# Substitutions in a minibinder against the vlms carrier domain

The target was the carrier domain of the nonribosomal peptide synthetase vlms from Lecanicillium sp.

Target sequence: GSCRTTLGKVAADIFEMNVETLDWDMSFIQMGGDSILAIDFIVRCRDEGIWVDMMDLLTVDTLAELADSIDEQN

Starting binder sequence: SRAEEERKLEVGPEAAQSMLAEAKRVIGAGGEKVQEVEAEVEEAEASEEGSLEELIRVYAPILDKLVPLIVKAQQ

Predicted complex (target, then binder):
Amino acid sequence: GSCRTTLGKVAADIFEMNVETLDWDMSFIQMGGDSILAIDFIVRCRDEGIWVDMMDLLTVDTLAELADSIDEQN
Amino acid sequence: SRAEEERKLEVGPEAAQSMLAEAKRVIGAGGEKVQEVEAEVEEAEASEEGSLEELIRVYAPILDKLVPLIVKAQQ
């Protein structure tokens, strides 16, 4: 299955937006993320059983690529 | 649970070590900025562990310094 449902929900909560307004072609940083928000994002995802690597979250070009990378690991 | 809480407290330190290793790989361990951040990581690791709030306060600035080093080195 795809982890996008979880990633999208957590990102929408953190950035205080509707999940439908997420642009999956943006990076976490482009959406306004920083290391403080990244720690929160990772903790929330891990609580849902989704393992997100901090380096990937902060450096991958898009959330779509992040999701695909996580899905390949699982 | 206590074990789950302890794993959450490991996020910052784990990220700092992983990203420091990547910065050393792409820039070189002898790079001035890499050495400065390495010293900050070592100091943070020597300090007492604390709550998730304390972990965020200590490690977030370190991670913020590592991101541009990794990204710029890849250009």

All structures and binding outcomes described here were computed by a model, and none was measured.

## Trial 1: A15L

With A15L, in the binder's second helix, the modelled interface deteriorated relative to the starting design. Leucine added hydrophobic bulk, but neither version could be placed reliably on the target, so there were no contacts to explain the difference. The starting design remained the running best.

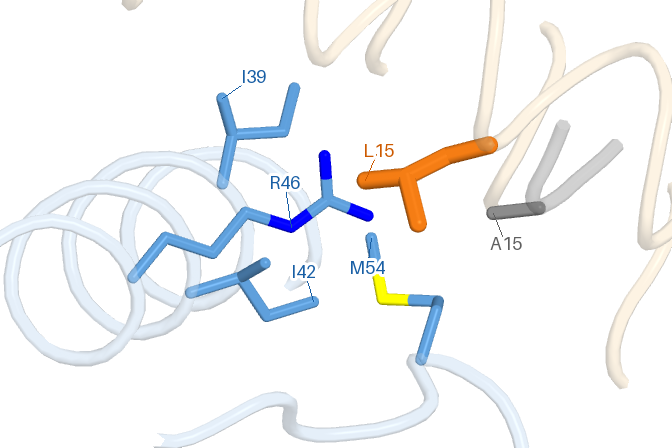
A15L is shown with the old side chain in gray, the new one in orange, and target residues I39, I42, R46 and M54 in blue. Each close-up shows one of several predicted models, with close polar atoms joined by dashes; the text follows the consensus of the predictions, so the two can differ.

## Trial 2: R57H

The modelled interface improved with R57H, in the binder's fourth helix, and this variant became the running best. The binder now took a well-defined position on the target, although H57 itself made no consistent contact. Exchanging a long, positive side chain for a shorter, mostly neutral ring may therefore have acted indirectly.

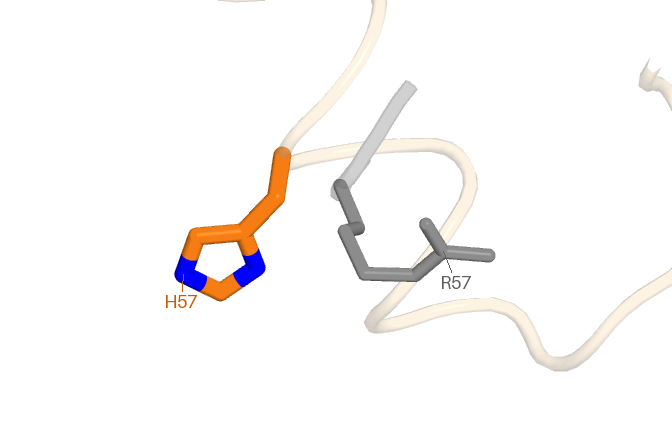
R57H is shown with no target residue near enough to draw.

## Trial 3: V67K

V67K, also in the fourth helix, made the modelled interface deteriorate sharply and was discarded. The valine had rested against target L58, whereas the lysine variant had no dependable placement. A charged group is costly to shield from water, which probably made lysine a poor partner for that leucine.

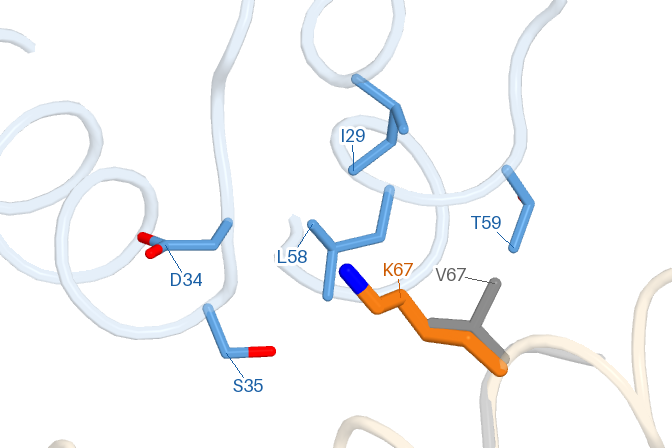
V67K is overlaid on the earlier design's pose, beside target I29, D34, S35, L58 and T59.

## Trial 4: P68A

Next along the same helix came P68A, and the modelled interface deteriorated greatly. The proline had made no lasting contact with the target, yet the binder's position became uncertain without it. Alanine normally suits a helix better, so one possibility is that this fold depended on a bend at the proline. The running best kept P68.

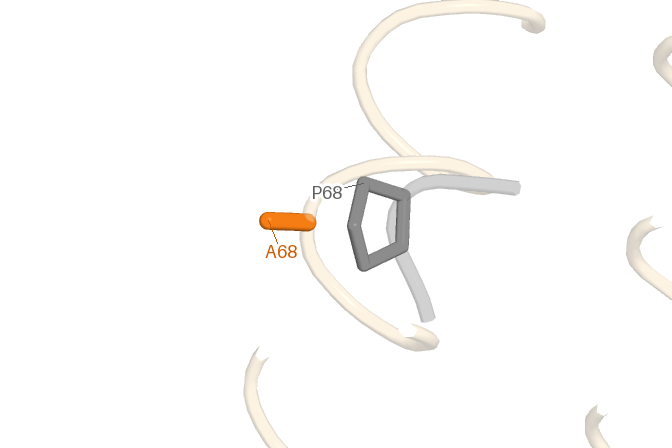
P68A appears in close-up, with no target residue within drawing distance.

## Trial 5: M19L

The second-helix substitution M19L caused the modelled interface to deteriorate and was not kept. Binder M19 had packed against target M55, but with leucine the model could not settle on an arrangement. Both residues are hydrophobic, suggesting that leucine's shorter, branched shape was the difficulty.

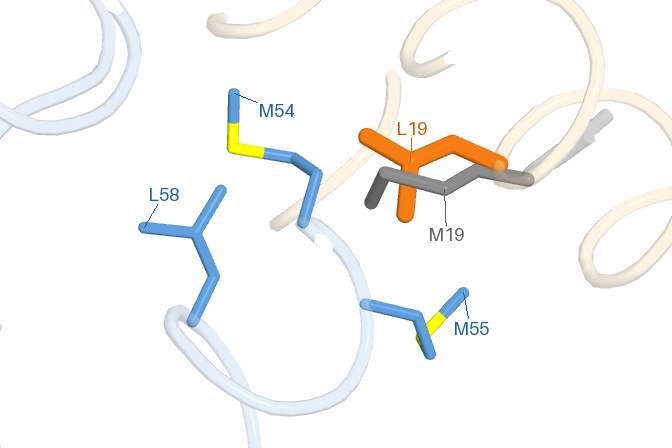
M19L is shown alongside target M54, M55 and L58.

## Trial 6: G12A

G12A, in a binder loop, left the modelled interface essentially unchanged. Glycine and alanine each only grazed target I39. Elsewhere, binder R7 gained packing against target V43, and binder K8 against target D40, while binder I56, A60 and L63 lost theirs against target I39, S35 and M54, respectively. These changes may have offset one another. The running best still carried only R57H.

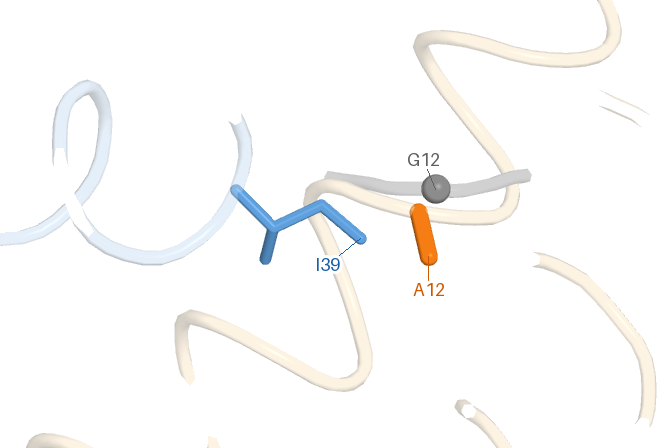
G12A is shown next to target I39.

## Trial 7: M19V

A large deterioration of the modelled interface followed M19V, in the second helix. Methionine's contact with target M55 gave way to a complex that could not be predicted with confidence. Valine is shorter than leucine and fared worse, consistent with a need for reach here, and its weaker preference for helices may have contributed. The substitution was dropped.

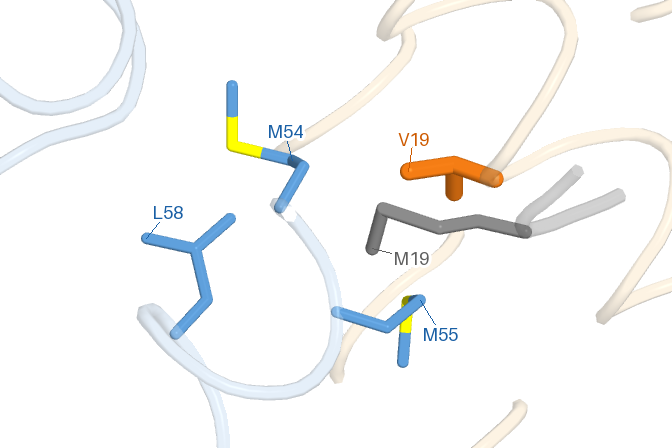
M19V appears with target M54, M55 and L58.

## Trial 8: M19W

When M19W placed tryptophan at the same position, the modelled interface improved. Methionine had packed against target M55, and the broad aromatic ring lay against M54 as well. Flexible, sulfur-containing methionines fit well around aromatic rings, and tryptophan plausibly supplied the reach and surface that leucine and valine lacked.

The binder also shifted on the target. Its R7 exchanged a salt bridge with target D47 for one with D40 and began packing against target I39, while its K8 left target V43. Binder E6 replaced E4 as the negative charge close to target D47. The running best now carried R57H and M19W.

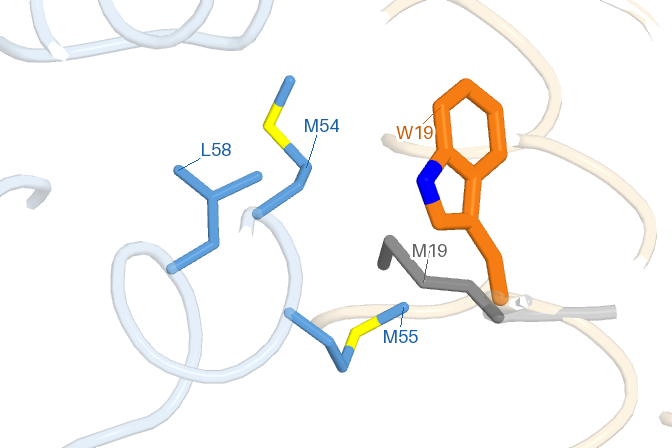
M19W is drawn beside target M54, M55 and L58.

## Trial 9: E6N

The modelled interface deteriorated markedly with E6N, in the binder's first helix. Glutamate had sat near the like-charged target D47, whereas asparagine merely brushed target R46, and binder I56 lost its packing against target I36. Removing an apparent repulsion was thus no guarantee of progress. The negative charge may have been useful near the positive R46, or asparagine may have supported the helix less well. Binder E6 stayed.

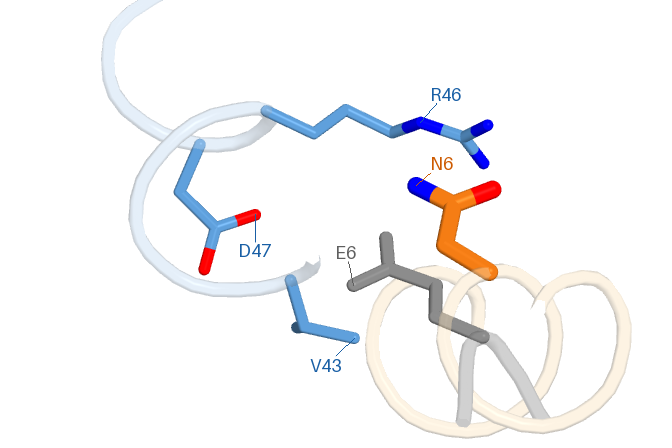
E6N is shown with target V43, R46 and D47.

## Trial 10: V67K

V67K was tried again, now with W19 in the binder, and the modelled interface deteriorated steeply. As before, valine had packed against target L58, and lysine left the binder without a clear position. The tryptophan apparently could not compensate for a charge at this hydrophobic contact, and the running best was unchanged.

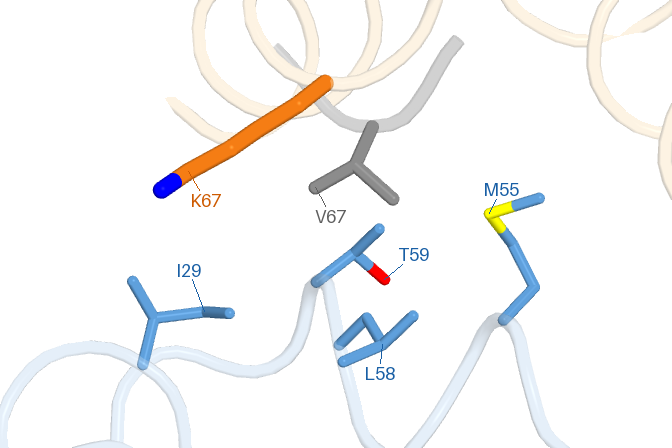
V67K is superimposed on the earlier design's pose, with target I29, M55, L58 and T59.

## Trial 11: E5L

E5L exchanged a first-helix glutamate for a hydrophobic leucine, and the modelled interface deteriorated severely. Binder E5 had no persistent partner on the target, and the variant could not be placed reliably, so the contacts did not explain the result. The substitution was set aside.

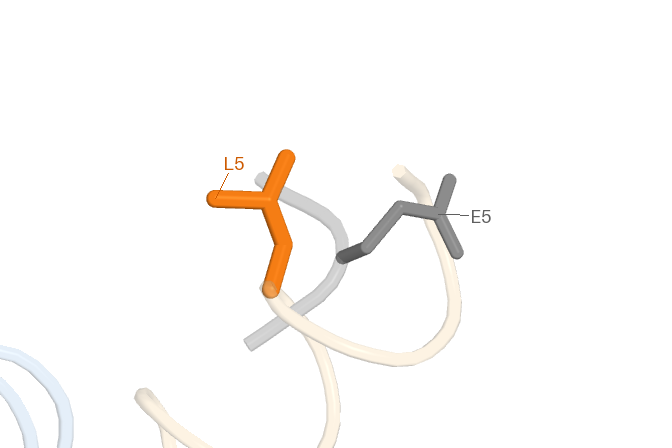
E5L is laid over the earlier design's pose, with no target residue close enough to show.

## Trial 12: P68A

Repeating P68A on the tryptophan-bearing running best made the modelled interface deteriorate substantially. Neither proline nor alanine touched the target consistently, but other contacts changed. Binder W19 gained packing against target L58 and T59, and binder A60 formed a backbone hydrogen bond to target S35. Meanwhile, binder E10, I56 and L63 lost their packing against target I42, I39 and M54, respectively. This fitted the idea that the proline shaped how the fourth helix met the target, and it was retained.

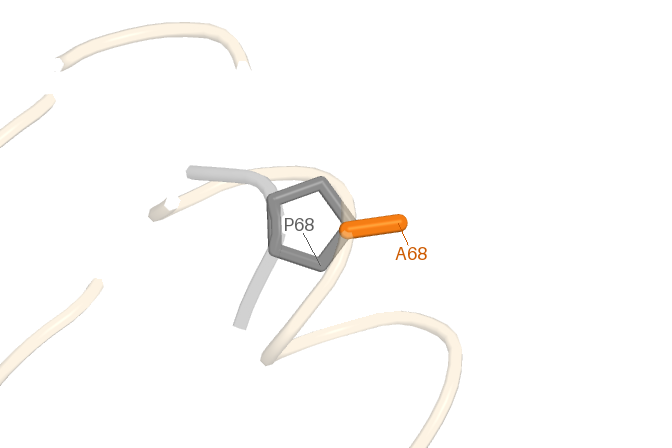
P68A is shown without target residues, as none lay near enough.

## Trial 13: V67T

With V67T, in the fourth helix, the modelled interface deteriorated by a wide margin. Valine had leaned on target L58, while the threonine variant had no trustworthy placement. Threonine has nearly the same shape but carries a hydroxyl in place of a methyl group. Taken with the lysine trials, this suggested that the position needed a nonpolar side chain. The running best kept valine.

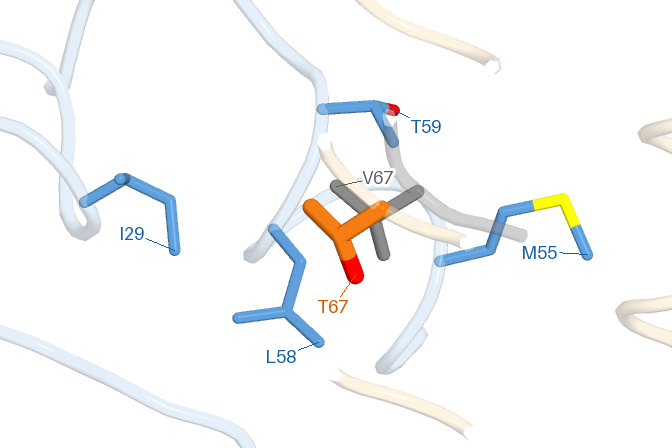
V67T appears beside target I29, M55, L58 and T59.

## Trial 14: D64T

D64T, about a turn earlier in that helix, brought a major deterioration of the modelled interface. Aspartate had formed a hydrogen bond to target S35, and with threonine the binder's position was unresolved. Threonine can also form hydrogen bonds, but its hydroxyl probably could not reproduce the reach and geometry of the carboxylate. Binder D64 was kept.

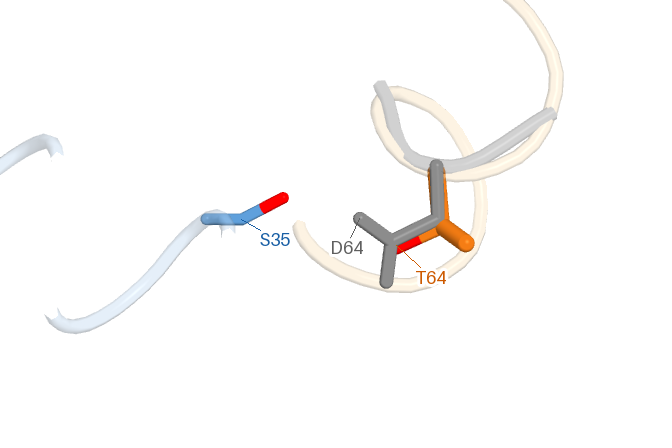
D64T is overlaid on the earlier design's pose, next to target S35.

## Trial 15: L63F

The modelled interface deteriorated strongly when L63F put an aromatic ring into the fourth helix. Leucine had nestled against target M54, M55 and L58, but phenylalanine yielded no convincing arrangement. The rigid ring may have been too bulky for a patch already shared with binder W19. The running best stayed as it was.

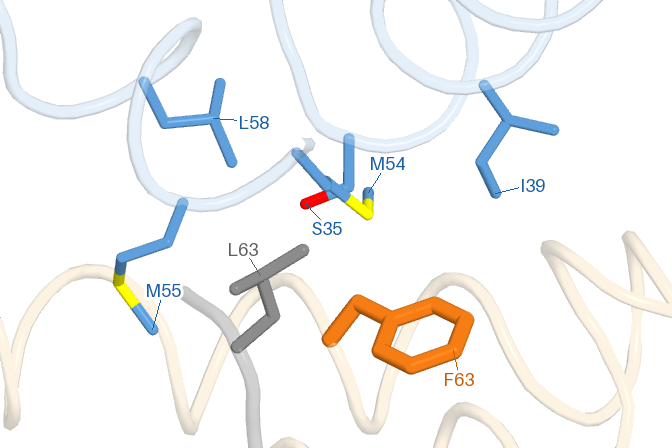
L63F is shown among target S35, I39, M54, M55 and L58.

## Trial 16: L63I

L63I put isoleucine at the same position, and the modelled interface improved greatly, making this variant the running best. Isoleucine kept leucine's contact with target M54, gave up M55 and L58, and packed against target S35. Binder W19 extended onto target L58 and T59, and binder E10 moved its packing from target I42 to M54. Binder E6 no longer sat close to target D47, although binder R7 lost its salt bridge with target D40.

Isoleucine matches leucine in size but branches nearer the backbone, which may have left room for the tryptophan where phenylalanine crowded it. The added W19 contacts were unlikely to be the whole explanation, since they had also appeared with P68A.

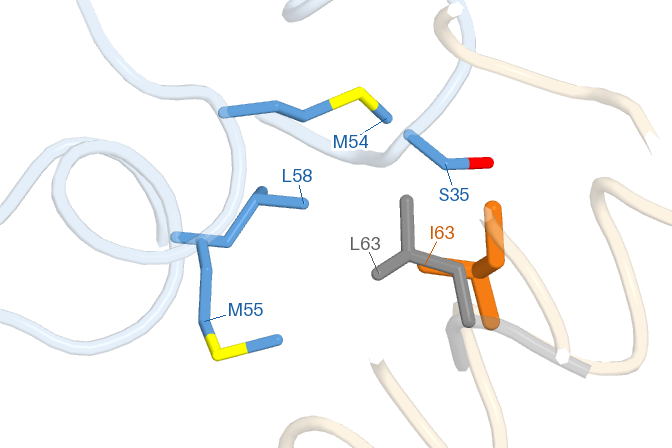
L63I is drawn with target S35, M54, M55 and L58.

## The design with R57H, M19W and L63I

The best design overall carried R57H, M19W and L63I. Its modelled interface was greatly improved over the start and was predicted with confidence.

Final binder sequence: SRAEEERKLEVGPEAAQSWLAEAKRVIGAGGEKVQEVEAEVEEAEASEEGSLEELIHVYAPIIDKLVPLIVKAQQ

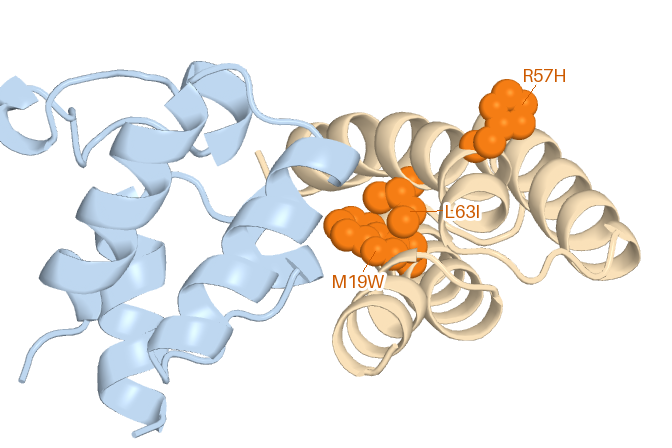
The whole final complex is shown with the target in pale blue, the binder in pale orange, and the side chains changed by R57H, M19W and L63I as orange spheres.

## What the predictions favored for this target

The predictions favored well-fitted hydrophobic side chains around target M54, M55, L58 and T59. Binder position 19 did best with a large aromatic residue spanning that patch, and position 63 with a compact isoleucine against target S35 and M54. Binder position 67 favored a nonpolar valine against target I29 and L58. Binder V11, I56, I70 and V71 added packing, though they were never varied.

Polar contacts complemented this packing. Binder D64 and the backbone of A60 formed hydrogen bonds with target S35, and aspartate was preferred to threonine despite ending up near the like-charged target D34. Binder E6 and E10 formed salt bridges with target R46, supporting acidic side chains on that face of the first helix.

The predictions argued against shorter side chains at binder position 19, phenylalanine at 63, polar or charged residues at 67, and the neutral replacements tried at 6 and 64. They also favored binder E5, H57 and P68, none of which held a steady target contact, so residues away from the interface could not be assumed free to change.